Scientist: The target is a disease resistance R13L4/SHOC-2-like LRR domain-containing protein from rosids.

Target sequence: MHDLSVLDVRSEGMDVLDLENIPEKPVFEFLQRLYLKGRLSKLPIWVSSLHSLIKIHLEWSRMDASPLEALQDLPNLLELQMVDSYTGDCLEFRAGTFGKLRLLVIEQFCQLKAILVLERAMPQLHTLKIIKCESMRILPIGIECLSCLEELILHGVNEELKDKVRQEEPLAIQHIKVIKT

Starting binder: SRHLLVQVKNKKLEVLLNGKPIPVVQDKDDKGKPIQKAVVTIDDRGTYQLAPYYSSGRPKMEAL

Predicted starting complex, target first:
């Protein structure tokens, strides 16, 4: 195995990662893990063609556009961790996408108010972590359809949301075995 | 399998392949501006080469 399997690119501060001009796809053909830490204007277009990816971690990207479109059809993606990666107020998981995703971490999306899970999105999702998303006051819309979801972690979300989960025990989350607030 | 780390910290480029440092050299871009560059060979025969570099607040990576 002489091909690259892990790529980890890190930058500090206001520096913008410029990864758009990698023309030779065979170097990344077997890439399994991608870690991008630093500002991005958008995910590089070549990421959507990396069909071997199993794990992606984005940190401090602060993109204006949703990162999900480039990732949503990756055939083998099991884990997606995103920390301060998106500045919008709504994150939409389109119908039938993220077919093998098992772990989703959304952390420090400080402007995020809503997560929409459309029909048959993330059909195998086991664990959802929403951490330090202070503007979230409601559960993800469509969470009741995440039939494989076993663990929900809500750390550092708005207290209104925590109270709703603890006091009302909404029907939408009754299928989830472990809920931590 | 090969693990590539490309890191810019305090405007200094560091490149590790499987945990081993790749030499970083001072070079110039197409316009003559100073850059820090490393050339990484993924294949022993040089078939797969990447050139991570840093210039003017732009960590970049090019295939050779």
């Amino acid at each position: 195995m002489h091909d690259l399997s892990v790529l980890d690119v890190r930058s500090e501060g206001m520096d913008v990662l410029d990864l758009e001009n990698i023309p030779e796809k065979p170097v990344f053909e077997f890439l399994q893990r991608l870690y991008l830490k630093g500002r991005l204007s958008k995910l590089p277009i070549w990421v959507s063609s990396l069909h071997s990816l199993i794990k992606i971690h984005l940190e401090w990207s602060r993109m204006d556009a949703s990162p999900l479109e480039a990732l949503q059809d990756l055939p083998n993606l099991l884990e997606l961790q995103m920390v301060d990666s998106y500045t919008g107020d709504c994150l939409e998981f389109r119908a039938g996408t993220f077919g093998k995703l098992r772990l989703l971490v959304i952390e420090q999306f400080c402007q995020l108010k809503a997560i929409l899970v459309l029909e048959r999105a993330m059909p195998q999702l086991h664990t959802l972590k929403i951490i330090k998303c202070e503007s979230m006051r409601i559960l993800p819309i469509g969470i009741e359809c995440l039939s494989c979801l076993e663990e929900l972690i809500l750390h550092g979300v708005n207290e209104e949301l925590k109270d709703k989960v603890r006091q009302e025990e909404p029907l939408a989350i009754q299928h989830i075995k472990v809920i931590k607030t | 399998s090969r693990h590539l780390l490309v890191q810019v910290k305090n405007k200094k480029l560091e490149v590790l392949l499987n945990g081993k440092p790749i030499p970083v050299v001072q070079d110039k871009d197409d316009k003559g501006k100073p850059i820090q560059k490393a050339v990484v060979t993924i294949d022993d025969r040089g078939t797969y080469q990447l050139a991570p570099y840093y210039s003017s607040g732009r960590p970049k990576m090019e295939a050779l």

Colleague: Every structure and outcome here comes from comparing computed predictions of the interface, not from measurement.

Scientist: What do Leu4Val, in the binder's first strand, and Ile42Phe, in a loop, do?

Colleague: The design ranks about the same, so the starting binder remains the baseline. Val4 keeps leucine's backbone hydrogen bonds and its contacts with target Leu4 and Leu7. Phe42 still touches target Leu4, trading Asp3 for His2 and Val27. Both positions stay hydrophobic, which may explain the tolerance.

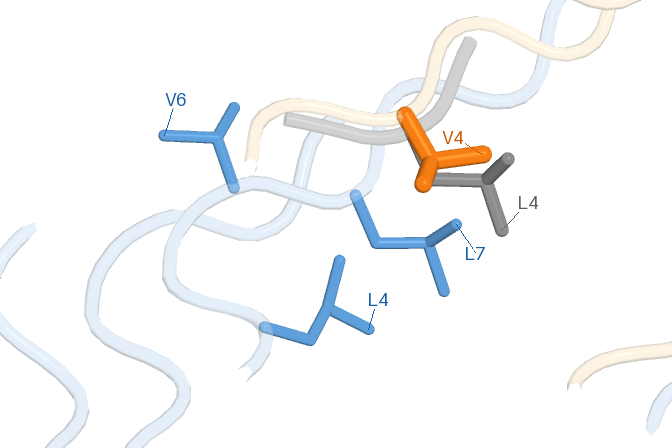
Leu4Val, with the old side chain gray, the new one orange, and target Leu4, Val6 and Leu7 blue. Here and below, any dashes link polar atoms that lie close in one sampled model; the text counts only contacts that most of the models share.

Scientist: And Asn10Arg with Leu50Ile?

Colleague: That ranks far worse. Loop residue Arg10 gains a backbone hydrogen bond to target Glu12, but Ile50, in strand five, loses leucine's hold on target Val27 and Phe28. Isoleucine branches closer to the backbone and may fit that hydrophobic patch poorly.

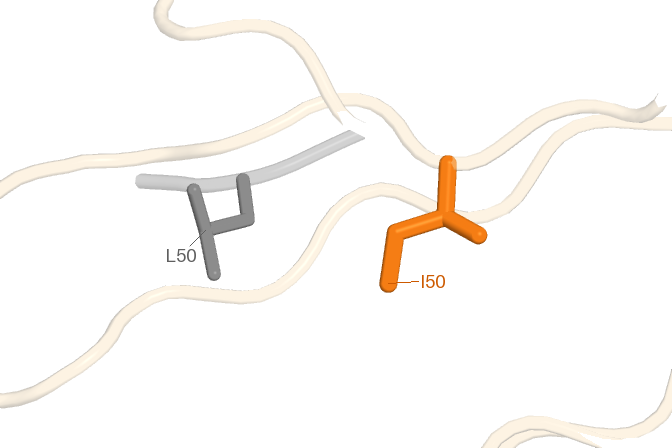
Leu50Ile, with the old binder laid onto the new pose and no target residue close enough to draw.

Scientist: What about Arg2Gln and Leu4Trp, both in strand one?

Colleague: Far worse than the baseline. Gln2 keeps the backbone bonds but no longer rests against target Asp3, while Trp4 still meets target Leu4 and Leu7. Tryptophan may be too bulky there, though such similar contacts hardly explain the drop.

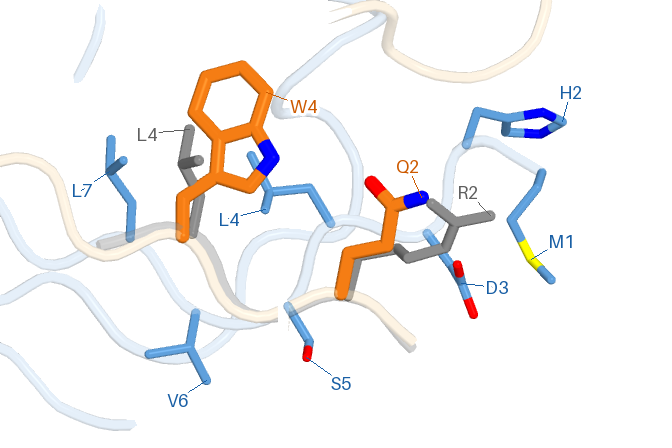
Arg2Gln and Leu4Trp beside target Met1 through Leu7.

Scientist: How do Lys9Glu and Lys60Met fare?

Colleague: They rank far worse, and the binder sits differently. Lys9 touched target Glu12, whereas Glu9 lies near the similarly charged Asp15. In strand six, Met60 loses lysine's contact with target Asp18. Removing positive charges probably suits this acidic surface badly.

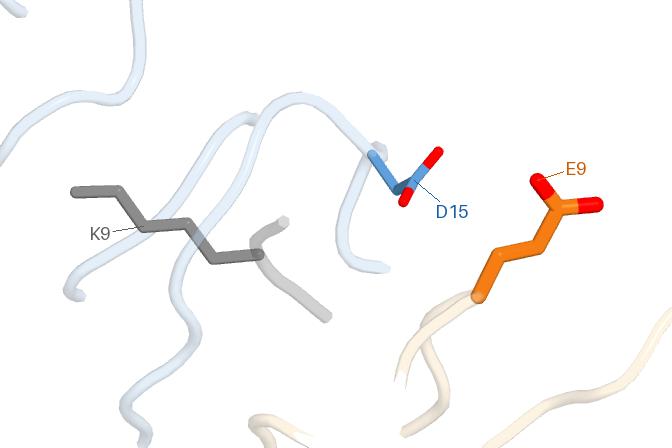
Lys9Glu near target Asp15, with the old binder laid onto the new pose.

Scientist: Suppose the changes are Arg2Lys and Leu5Lys.

Colleague: The ranking is far worse, and the binder cannot be placed reliably. In the baseline, Arg2 bonds to the backbone of target Asp3, Ser5 and Val6, and Leu5 lies against target Asp8 and Arg10. Without a dependable structure, neither change can be singled out.

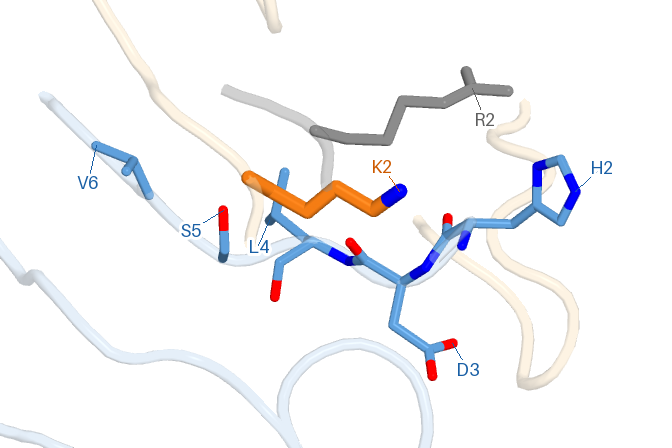
Arg2Lys, overlaid on the earlier pose beside target His2 through Val6.

Scientist: What happens with Lys60Ala and Ala63Glu in strand six?

Colleague: This design also ranks far worse, with no trustworthy pose. Ala60 removes a positive charge beside target Asp18, and Glu63 adds a negative one where alanine touched target Pro23 and Glu24. Either could spoil the charge match.

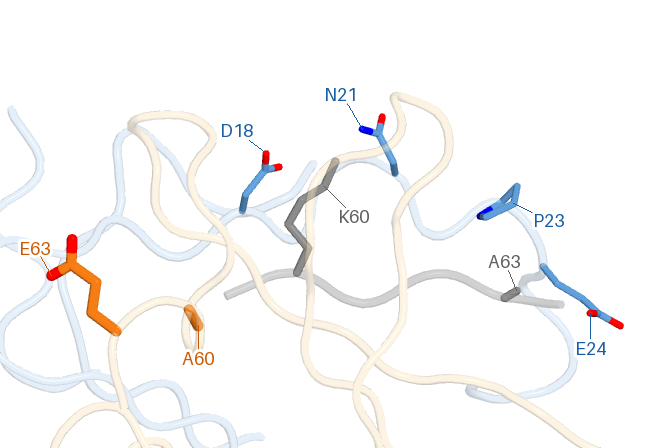
Lys60Ala and Ala63Glu, overlaid on the earlier pose with target Asp18, Asn21, Pro23 and Glu24.

Scientist: And Ser1Arg with Leu50Tyr?

Colleague: Much worse, and the binder's placement is again uncertain. Ser1 only grazed target Asp3 and Ser5, while Leu50 sat against target Val27 and Phe28. A larger, more polar tyrosine may not fit there, but its effect isn't isolated.

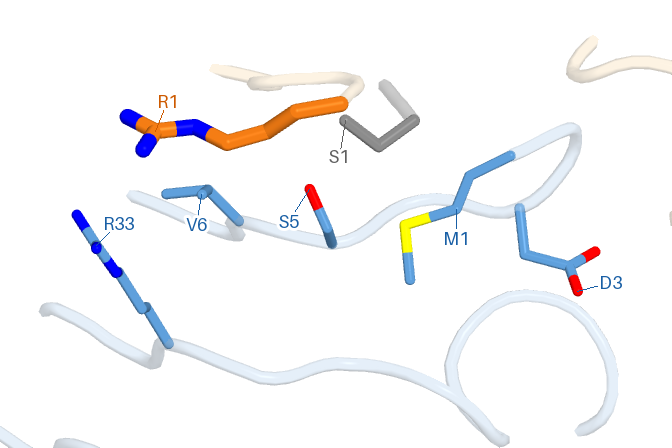
Ser1Arg with target Met1, Asp3, Ser5, Val6 and Arg33.

Scientist: What comes of Ile42Met and Lys60Glu?

Colleague: The pair ranks far worse. Met42 stays on target Leu4 and exchanges Asp3 for Val27. Glu60 still touches target Asp18, but now acid faces acid. Repulsion is plausible, and it fits the other designs that gave up this positive charge.

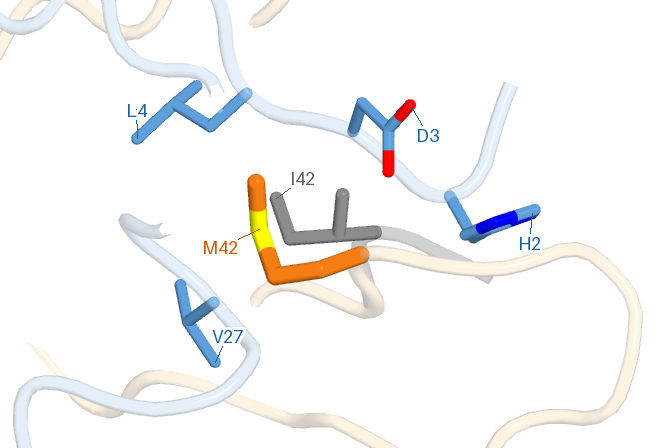
Ile42Met among target His2, Asp3, Leu4 and Val27.

Scientist: How about Arg2Asn with Met61Leu?

Colleague: It ranks better, and both changes enter the baseline. Asn2 preserves the strand pairing and adds a hydrogen bond to the backbone of target Asp3. Leu61, in strand six, keeps methionine's contacts with target Leu7 and Ile22 and gains a backbone bond with Asp18. Either may help seat its strand.

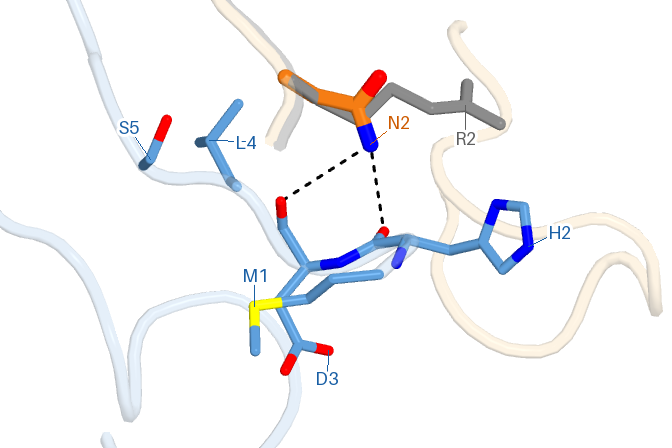
Arg2Asn beside target Met1 through Ser5.

Scientist: From there, what do Leu4Ala and Leu61Trp do?

Colleague: They rank far worse. Little Ala4 no longer reaches target Leu7. Trp61 touches target Leu7, Val9, Leu19 and Phe28 but loses the backbone bond to Asp18, and binder Gly57 loses its bond to target Val16. The large ring may push the paired strands apart.

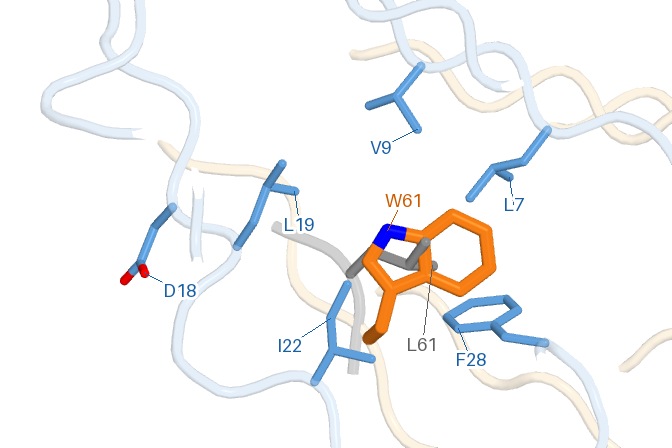
Leu61Trp among target Leu7, Val9, Asp18, Leu19, Ile22 and Phe28.

Scientist: And Leu5Lys with Pro59Leu?

Colleague: This design ranks better and becomes the baseline. Leu59, in strand six, keeps target Leu17, trades Asp15 for Val9 and adds a backbone bond with Val16. Unlike proline, leucine has a backbone NH to donate, which probably improves the pairing. Lys5 still touches target Asp8 but sits near the positive Arg10, so its contribution is unclear.

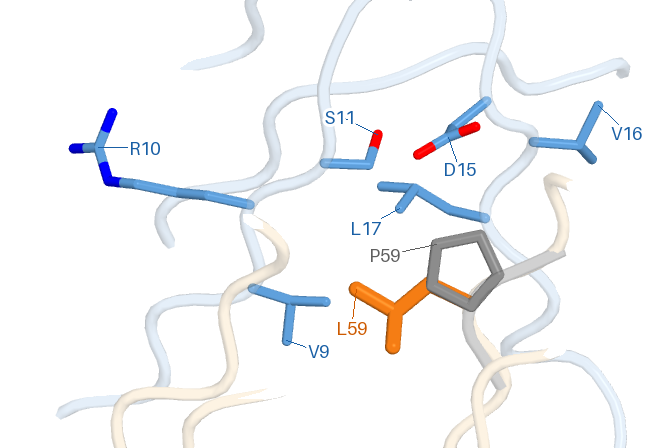
Pro59Leu with target Val9, Arg10, Ser11, Asp15, Val16 and Leu17.

Scientist: What about Ser1Asn and Val8Ala?

Colleague: The ranking is essentially unchanged, so neither is kept. Position 1 remains at the fringe of the interface. Ala8, in strand one, retains the backbone bond with target Arg10 and touches Ser11 instead of Glu12, suggesting the backbone matters most there.

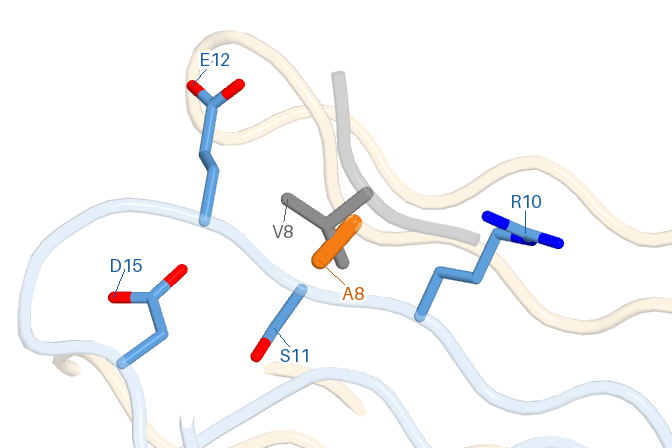
Val8Ala near target Arg10, Ser11, Glu12 and Asp15.

Scientist: How does Lys12Val, in strand two, fare with Gln49Phe, in strand five?

Colleague: Far worse. Neither position has a lasting contact with the target, before or after. Binder Asn10 and Lys11 lose their backbone bonds to target Glu12, although binder Val8 gains one. An indirect effect on the fold is possible, but the contacts don't settle it.

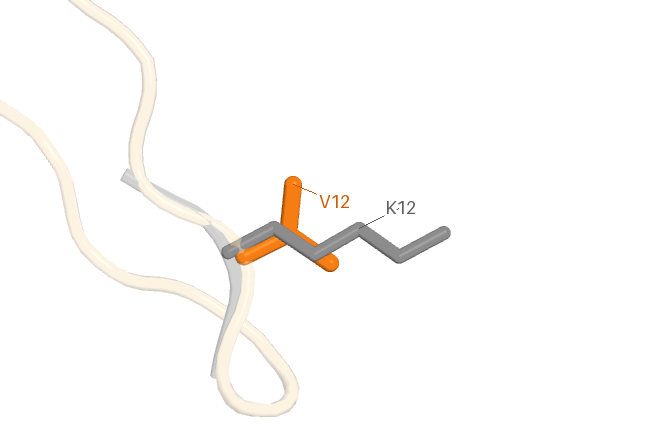
Lys12Val, with no target residue near enough to show.

Scientist: And Asn2Leu with His3Val?

Colleague: That one ranks worse. Leu2 keeps the backbone bonds and adds packing against target His2 and Asp3, while Val3 touches target Val6 as histidine did. This end of the strand may prefer polar side chains, though the contacts give no clear cause.

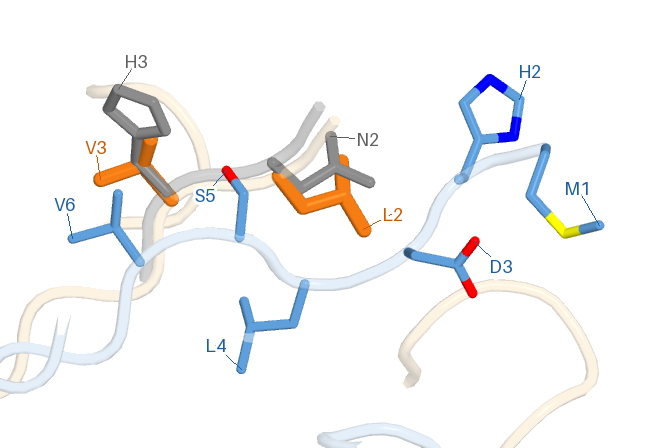
Asn2Leu and His3Val alongside target Met1 through Val6.

Scientist: What follows from Val6Met and Tyr48Trp?

Colleague: A far worse ranking. Met6 keeps strand one's backbone bonds with target Asp8 and Arg10. Loop residue Trp48 reaches beyond target Val27 to Ile22 and Pro23, but binder Leu50 loses target Phe28 and binder Tyr54 loses target Asp15. The added bulk seems to displace existing contacts.

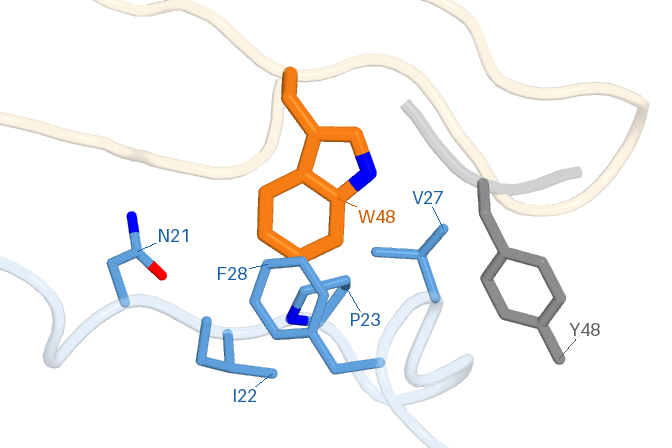
Tyr48Trp with target Asn21, Ile22, Pro23, Val27 and Phe28, the old binder laid onto the new pose.

Scientist: Suppose Lys5Arg comes with Ala63Leu.

Colleague: The design is about level with the baseline, which stays. Arg5 adds a salt bridge with target Asp8 but remains near Arg10. Leu63 keeps target Pro23 and also reaches Val27. The extra contacts bring no evident gain.

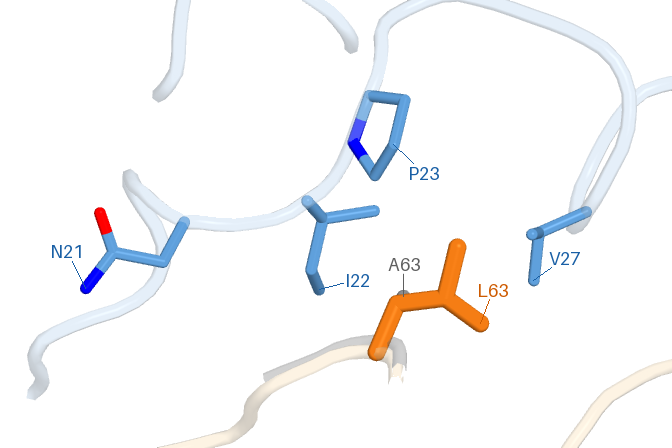
Ala63Leu beside target Asn21, Ile22, Pro23 and Val27.

Scientist: What about Val6Glu and Asp43Thr?

Colleague: They rank far worse, leaving no reliable pose. Val6 paired with target Asp8 and Arg10, and loop residue Asp43 touched target His2. Glutamate favors strands less than valine does and might repel target Asp8, but Thr43 could also contribute.

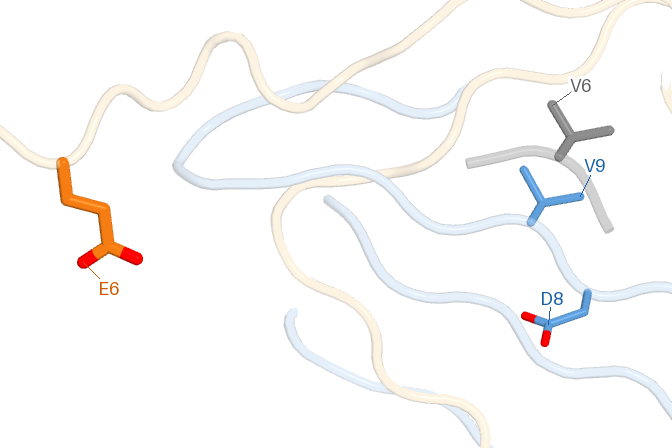
Val6Glu, overlaid on the earlier pose beside target Asp8 and Val9.

Scientist: And Asp44Glu with Lys60Arg?

Colleague: There is no real difference in rank, so the baseline holds. Loop residue Glu44 preserves the hydrogen bond to target His2, and Arg60 adds a salt bridge to the existing contact with target Asp18. Both changes conserve charge, which probably explains the tolerance.

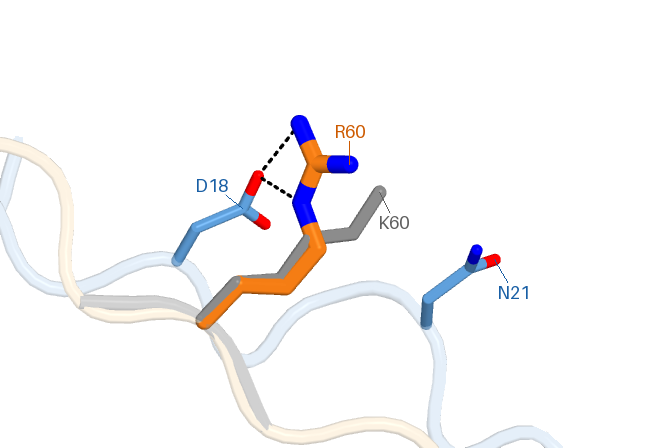
Lys60Arg with target Asp18 and Asn21.

Scientist: Which design is best overall?

Colleague: The one carrying Arg2Asn, Leu5Lys, Pro59Leu and Met61Leu. It ranks far better than the start, and its interface is predicted with confidence.

Final binder: SNHLKVQVKNKKLEVLLNGKPIPVVQDKDDKGKPIQKAVVTIDDRGTYQLAPYYSSGRLKLEAL

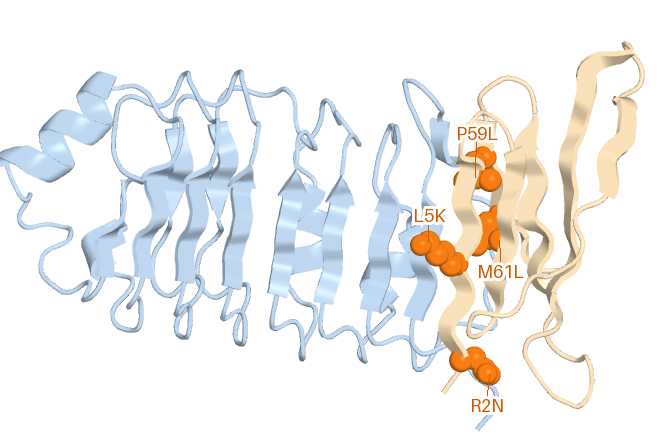
The final complex, with the target pale blue, the binder pale orange and the changed side chains as orange spheres.

Scientist: So what does this target want from a binder?

Colleague: The predictions favor backbone pairing along two strands: binder positions 2, 4, 6 and 8 against target Asp3 through Arg10, and positions 57, 59 and 61 against target Val16 and Asp18. They favor moderately sized hydrophobic side chains on the binder: leucine or valine at 4, and leucine at 50, 59 and 61, covering target Leu4, Leu7, Val9, Leu17, Leu19 and Phe28. Asparagine appears to suit position 2, and lysine or arginine suits position 60, beside target Asp18.

They disfavor acids at binder positions 6, 9, 60 and 63, tryptophan at 4, 48 and 61, alanine at 4, and isoleucine or tyrosine at 50. Because the changes come in pairs, each preference is an inference. Overall, predicted binding seems to benefit more from intact strand pairing and matched charge than from added bulk.